# Substitutions in a nanobody designed against an Erythranthe guttata S-protein homolog

Target, the S-protein homolog from *Erythranthe guttata*: MASEKRKCIITPKYTIYVANSLPSDSPQLRLHCASKDDDLGFHNLTTGQIFKWDFCNSYIQNTLFFCHLWWGSKDRAFVVFSSKHRNECFSHSCYWEADPEGILFDGVYPPQILVKYYDWKNASGI

Starting nanobody (both chains are numbered sequentially): QVQLVESGGGLVQVGGSLRLSCVVSGSIFQITNMGWYRQAPGKRREMVADINRKGKAYYAGSVKGRFTISRDNAKKTSYLQMNNVKPEDTGVYYCRLVDGRLYWGQGTQVTVSS

Predicted complex (target, then binder):
Amino acid sequence: MASEKRKCIITPKYTIYVANSLPSDSPQLRLHCASKDDDLGFHNLTTGQIFKWDFCNSYIQNTLFFCHLWWGSKDRAFVVFSSKHRNECFSHSCYWEADPEGILFDGVYPPQILVKYYDWKNASGI
Amino acid sequence: QVQLVESGGGLVQVGGSLRLSCVVSGSIFQITNMGWYRQAPGKRREMVADINRKGKAYYAGSVKGRFTISRDNAKKTSYLQMNNVKPEDTGVYYCRLVDGRLYWGQGTQVTVSS
Repeated sequence: MASEKRKCIITPKYTIYVANSLPSDSPQLRLHCASKDDDLGFHNLTTGQIFKWDFCNSYIQNTLFFCHLWWGSKDRAFVVFSSKHRNECFSHSCYWEADPEGILFDGVYPPQILVKYYDWKNASGI
Repeated sequence: QVQLVESGGGLVQVGGSLRLSCVVSGSIFQITNMGWYRQAPGKRREMVADINRKGKAYYAGSVKGRFTISRDNAKKTSYLQMNNVKPEDTGVYYCRLVDGRLYWGQGTQVTVSS
């Protein structure tokens, strides 16, 4: 994990966490996260591992990050951060957790009350 | 000191309707978001609906088309209209608000019976 290199001059710095809380005897979590300007690549996480990154929120409030998560035959794509309408990251931390019941969120790190925001979907197969 | 008081919970028959209210009192600056969350025994608390200051609402897929969230900014109140309720809607419903930080209510029980 690279340390942060730039200072946010005008806007706050945010940190996004995507954690694997899936059973260790099930498939590993695969994730791909990106914005318009940054593709963070594909990563596989074992149970308990966290993928995280920092960014500066845009001055014009147009920052958007997506993640696509895969767990065996299940997947889910969702917005992990949006500057505009659903920014609930009050401490400038957005914590997401993959759980067997779905994708959980808390706007603080470490998380205090995790809330399920999304269900898993069956992944399209070929 | 901020307090959230939920009301309107209770017993409702499958297919019926129920309206929940959450009244906010205390020292608040500007409520940006109000929402409803629910928790069934043995399950994680889950988002049901959220509404921002401009009135844009978001819904969990399981309730979309059946539940409607609204807010009255003058009364510092949010409402959850629950229509065509199903057994899986049973649980404790919590009001949540955002005013610089998160505040949670104590919850109100909704029980859907056949």

All structures and effects are computed rather than measured, with each effect taken from a comparison of predicted interface scores.

## N33Q and R101A

The first candidate alters binder Asn33 in CDR1 and Arg101 in CDR3, neither of which has a steady target contact. It outperforms the starting design in silico and becomes the incumbent, the design on which subsequent substitutions are made. Gln33 hydrogen-bonds to target Glu88, probably because its longer side chain brings the amide within reach. Ala101 makes no stable contact, and the contributions are not separated.

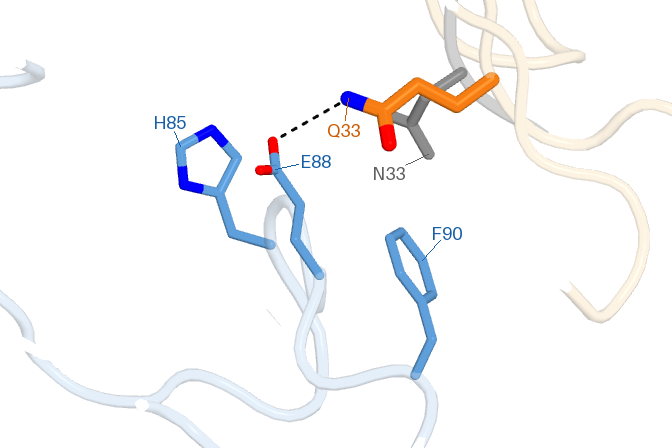
N33Q near target His85, Glu88 and Phe90, with the old side chain gray, the new one orange and target residues blue. Each close-up shows one of several predicted models, with close polar atoms joined by dashes; the text counts only contacts that most of the models share.

## D50W

In CDR2, binder Asp50 forms a salt bridge with target Arg86 but lies near the like charge of Glu88. Tryptophan here is predicted to diminish binding sharply, and the incumbent stands. The complex cannot be modelled reliably. Losing the salt bridge and adding a bulky indole may outweigh any relief from repulsion.

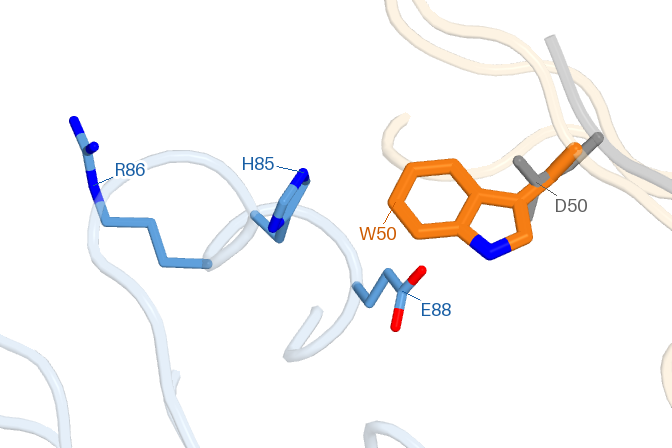
D50W with target His85, Arg86 and Glu88.

## I31S, A101S and L102I

Of these binder residues, only Leu102 in CDR3 has a steady contact, resting against target Phe90. The candidate is inferior by the score and is dropped. Its placement is uncertain. A β-branched isoleucine might fit less well, but valine, also β-branched, is later tolerated there, so the cause is unresolved.

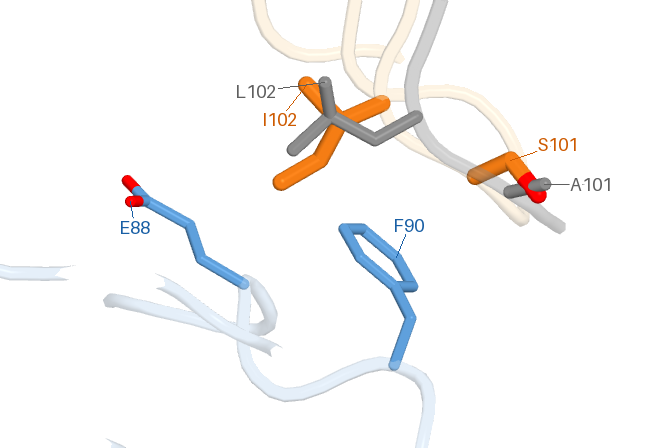
L102I and A101S with target Glu88 and Phe90.

## V98P and G100T

Within CDR3, Val98 lies against target Phe90, while Gly100 has no consistent partner. Predicted affinity increases, and both substitutions are kept. Pro98 only grazes Phe90, and Thr100 forms no lasting contact. In the framework, Arg44 trades its salt bridge with target Asp99 for one with Glu101, against which it no longer packs, and Arg45 loses contact with target Ile113. The new side chains' contacts do not explain the gain, though a stiffer loop might.

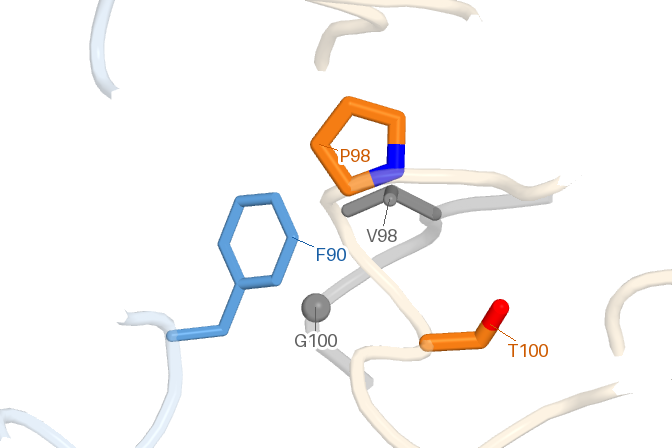
V98P and G100T with target Phe90.

## I31D, D99E and L102Y

Binder Ile31 and Asp99 lack steady contacts, and Leu102 now leans on target Val108. The combination is predicted to be beneficial and replaces the incumbent. Tyr102 spreads across target Phe90, Asp106, Val108 and Gln112 and hydrogen-bonds to Asp106, while Asp31 and Glu99 remain unengaged. An aromatic ring with a polar tip plausibly suits this mixed surface, but no candidate tests L102Y alone.

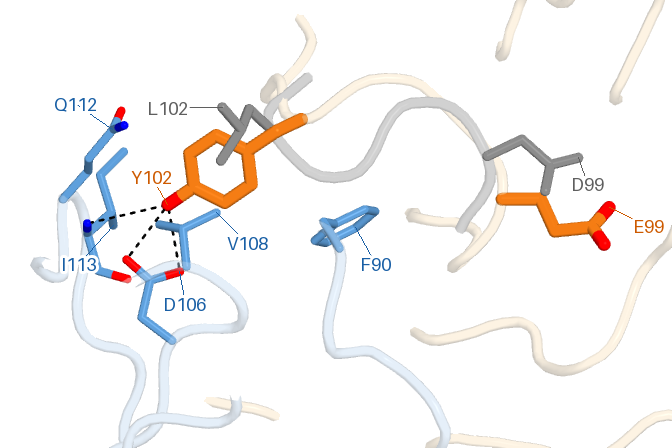
L102Y and D99E with target Phe90, Asp106, Val108, Gln112 and Ile113.

## N52R and R96E

Binder Asn52 in CDR2 has no regular partner. Arg96 in CDR3, which formed a salt bridge with target Glu88 in the starting design, now rests on Phe90. This pair underperforms badly in silico and is discarded. No dependable binding mode emerges. Charge reversal near Glu88 could be unfavorable, although Arg52 may also contribute.

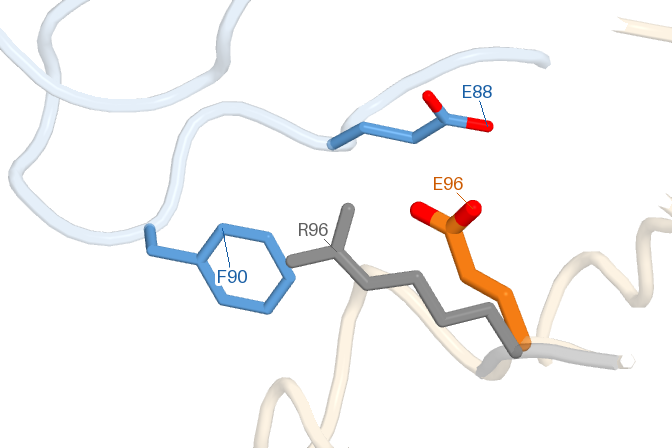
R96E laid onto the earlier design's pose, with target Glu88 and Phe90.

## T32R and R96S

Binder Thr32 in CDR1 has no stable contact, whereas Arg96 adjoins target Phe90. Predicted affinity decreases steeply, leaving the incumbent in place. The candidate's orientation is unresolved. Serine is too short to cover the ring as arginine does, suggesting that position 96 needs more than the absence of a negative charge, though T32R confounds the comparison.

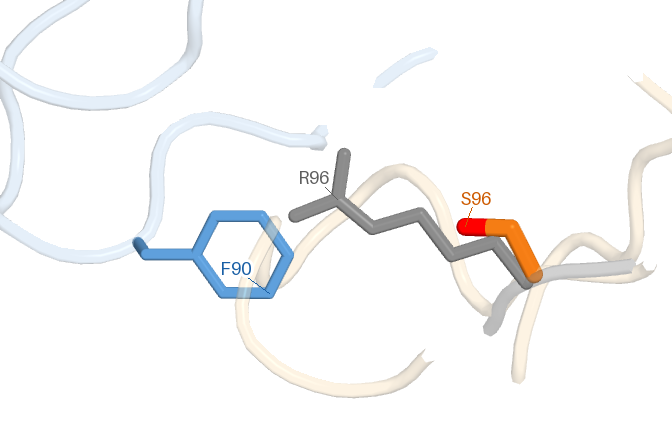
R96S superimposed on the earlier design's pose, with target Phe90.

## N52T and Y102F

This candidate changes the unengaged binder Asn52 and removes the hydroxyl from Tyr102, which hydrogen-bonds to target Asp106 and contacts Phe90, Val108 and Gln112. It is far inferior by the score and is set aside. The predicted interface is unreliable. Phenylalanine cannot make the hydrogen bond, but the paired change prevents assigning the decline to that loss.

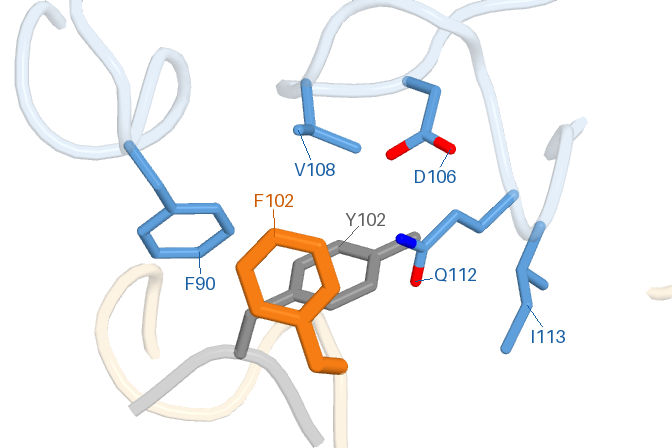
Y102F with target Phe90, Asp106, Val108, Gln112 and Ile113.

## Y102V

Here valine alone replaces binder Tyr102, the residue spanning target Phe90, Asp106, Val108 and Gln112. The substitution is predicted to be roughly neutral, and the incumbent keeps tyrosine. Val102 retains only the Phe90 contact. The Asp106 hydrogen bond therefore appears dispensable, which shifts suspicion in the preceding candidate toward N52T without establishing it as the cause.

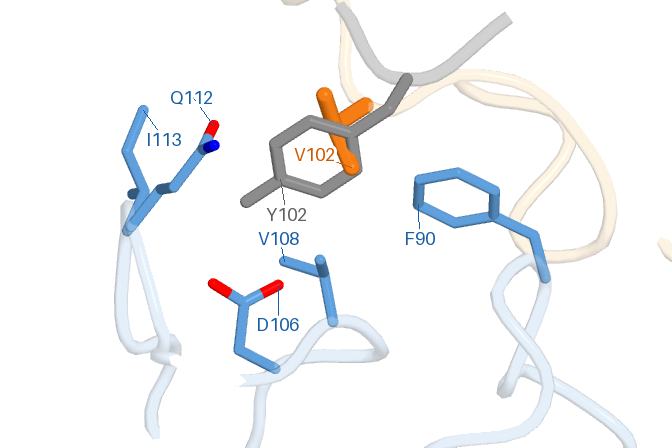
Y102V with target Phe90, Asp106, Val108, Gln112 and Ile113.

## T32N, D50G and L97I

Binder Thr32 lacks a steady partner, Asp50 now only brushes target Arg86, and Leu97 in CDR3 skims Phe90. Together the substitutions are predicted to be strongly deleterious, and none is retained. No trustworthy complex results. Such faint contacts hardly explain the decline, which may reflect altered loop support or loss of the Asp50 carboxylate.

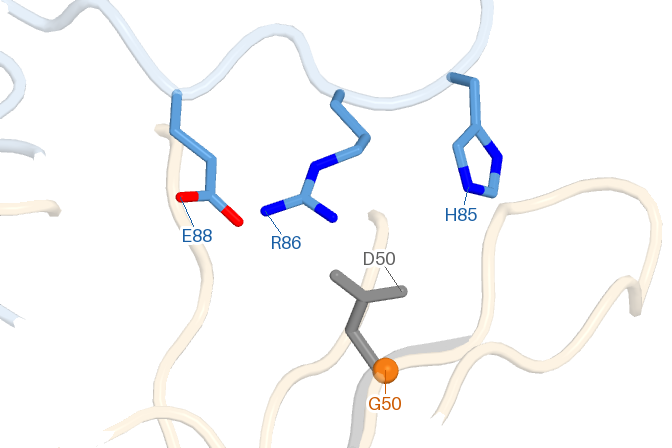
D50G laid onto the earlier design's pose, with target His85, Arg86 and Glu88.

## D50S, P98F and T100N

Binder Pro98 now sits against target Glu88, while Asp50 and Thr100 lightly touch Arg86 and Phe90, respectively. The incumbent outperforms this candidate by a wide margin in silico. The variant cannot be positioned with confidence. Phenylalanine adds bulk and removes proline's backbone constraint, but the loss of Asp50 is an equally plausible cause.

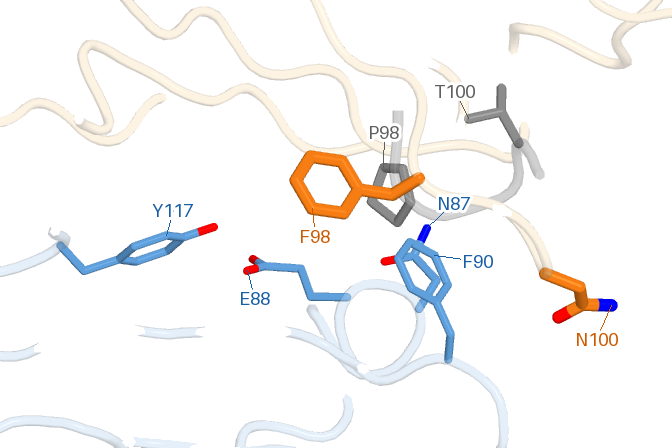
P98F and T100N with target Asn87, Glu88, Phe90 and Tyr117.

## Q33K, R96Y and L97Y

Binder Gln33 hydrogen-bonds to target Glu88 and to the backbone of Arg86, against which it also rests. Arg96 contacts Phe90, as does Leu97 marginally. These changes are predicted to diminish binding greatly and are not adopted. The docking is uncertain. Lysine could pair with Glu88 but might be repelled by Arg86, and adjacent tyrosines could crowd the base of CDR3.

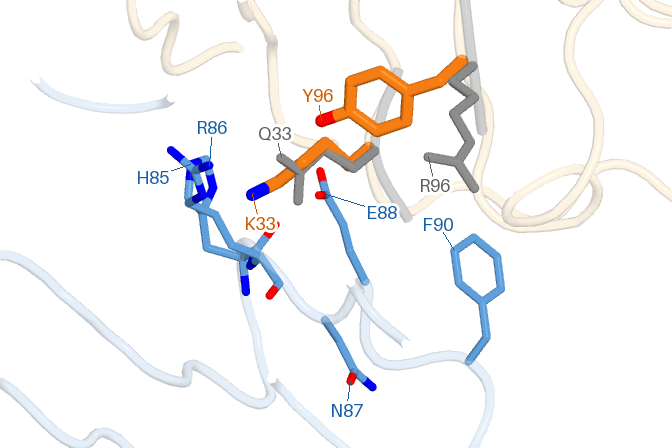
Q33K and R96Y overlaid on the earlier design's pose, with target His85, Arg86, Asn87, Glu88 and Phe90.

## T32G and R96Y

Tyrosine is again placed at binder position 96, where arginine meets target Phe90, this time with glycine replacing the unengaged Thr32. A large decrease in predicted affinity follows, so the incumbent remains. The geometry is again poorly defined. Acidic, small polar and aromatic replacements of Arg96 all accompany steep declines, suggesting a need for its long, cationic side chain, although none is tested alone.

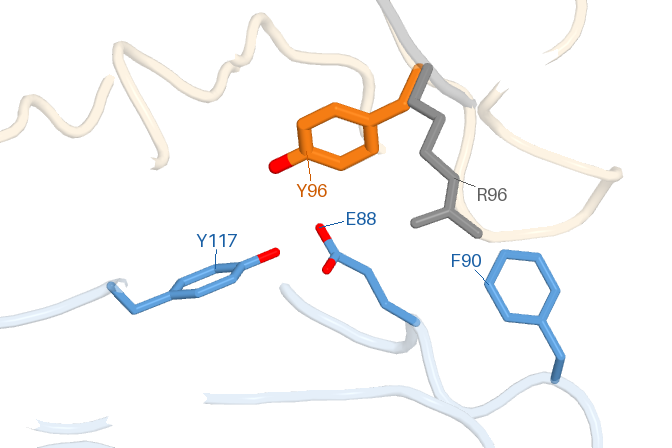
R96Y laid onto the earlier design's pose, with target Glu88, Phe90 and Tyr117.

## D50G and T100S

Binder Asp50 and Thr100 make only glancing contacts, with target Arg86 and Phe90, respectively. By the score the candidate is markedly inferior, and it is abandoned. No reliable arrangement is found. Because T100S is conservative, D50G is the likelier cause. Large and small replacements of Asp50 fare similarly, which points to the carboxylate more than to size.

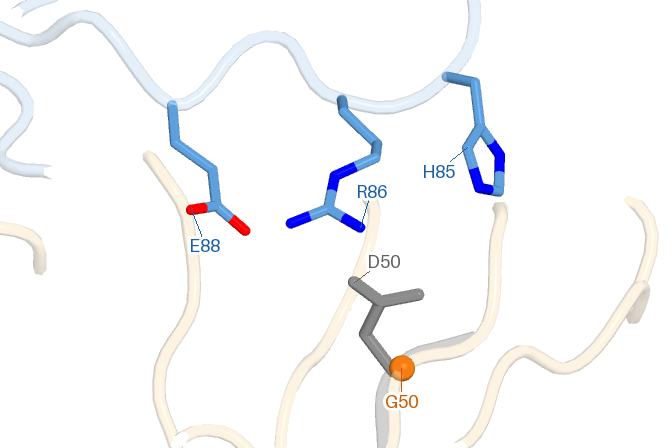
D50G superimposed on the earlier design's pose, with target His85, Arg86 and Glu88.

## E99D

This substitution returns binder Glu99, which has no steady contact, to the original aspartate. It is predicted to boost binding and yields a new incumbent. Binder Asp99 lightly touches target Asn87 and Phe90, and Asp50 gains a hydrogen bond to target His85. The shorter side chain may let the nanobody settle more closely against this target loop. The earlier gain that included D99E thus probably came from its companion substitutions.

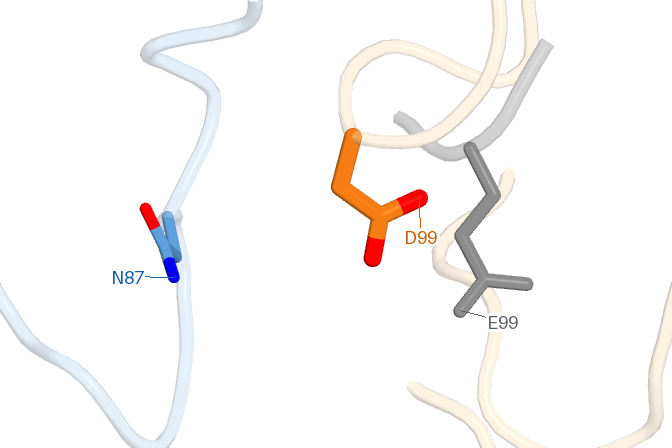
E99D with target Asn87.

## Q33E, P98L and Y102R

Binder Gln33 hydrogen-bonds to target Glu88, Pro98 rests against the same residue, and Tyr102 covers Phe90, Asp106, Val108 and Gln112. The candidate underperforms severely in silico and is not carried forward.

Glu33 loses the hydrogen bond and merely grazes target His85, Leu98 skims Asn87, Glu88 and Phe90, and Asp50 loses its bond to His85. Arg102 keeps the Phe90 contact and forms a salt bridge with Asp106. Binder Tyr37 gains a hydrogen bond to target Tyr117, and binder Glu46 a salt bridge with Lys116. These additions evidently do not compensate, perhaps because Glu33 repels Glu88 or the loop needs proline.

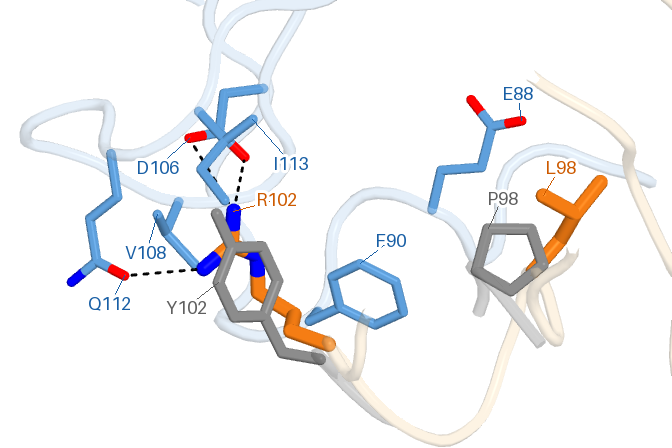
Y102R and P98L with target Glu88, Phe90, Asp106, Val108, Gln112 and Ile113.

## Final design and target preferences

The best design overall is the incumbent obtained with E99D: QVQLVESGGGLVQVGGSLRLSCVVSGSIFQDTQMGWYRQAPGKRREMVADINRKGKAYYAGSVKGRFTISRDNAKKTSYLQMNNVKPEDTGVYYCRLPDTAYYWGQGTQVTVSS

It carries I31D, N33Q, V98P, G100T, R101A and L102Y. It is far superior to the starting design by the score, and its interface is predicted with confidence.

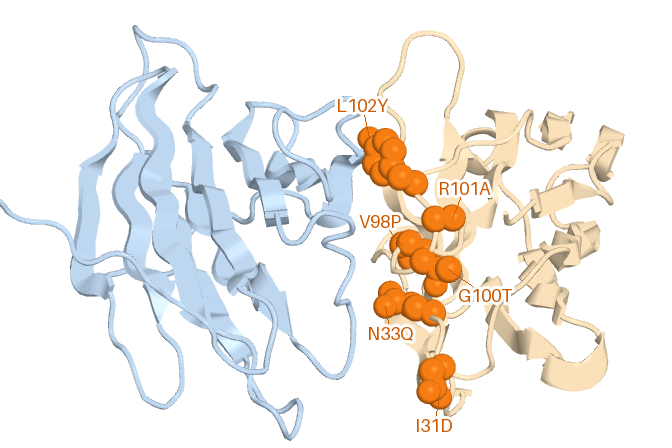
The final complex, with the target pale blue, the binder pale orange and side chains that differ from the start as orange spheres.

Much of the modelled interface comes from framework residues that are never varied. Binder Tyr37, Arg45 and Trp104 cover target Val115, with Trp104 also reaching Ile113. Arg45 and Met47 form backbone hydrogen bonds with target Lys116, and Met47 rests on Tyr117. Arg44 lies against target Leu104 and forms salt bridges with target Asp99 and Glu101.

Facing the target loop from His85 to Phe90, the predictions favor a neutral hydrogen-bonding glutamine at binder position 33 and a compact proline at 98, both meeting Glu88. They also favor keeping Asp50 and Asn52, which hydrogen-bond to His85 beside binder Tyr58, and prefer aspartate to glutamate at binder position 99. Position 102 appears to need hydrophobic contact with Phe90, supplied about equally well by tyrosine or valine.

The predictions argue against replacing Asp50 or Arg96, even when their contacts look modest, and against charge at 33 or bulk at 98. Apart from D50W, these cautions rest on combined substitutions and remain inferences.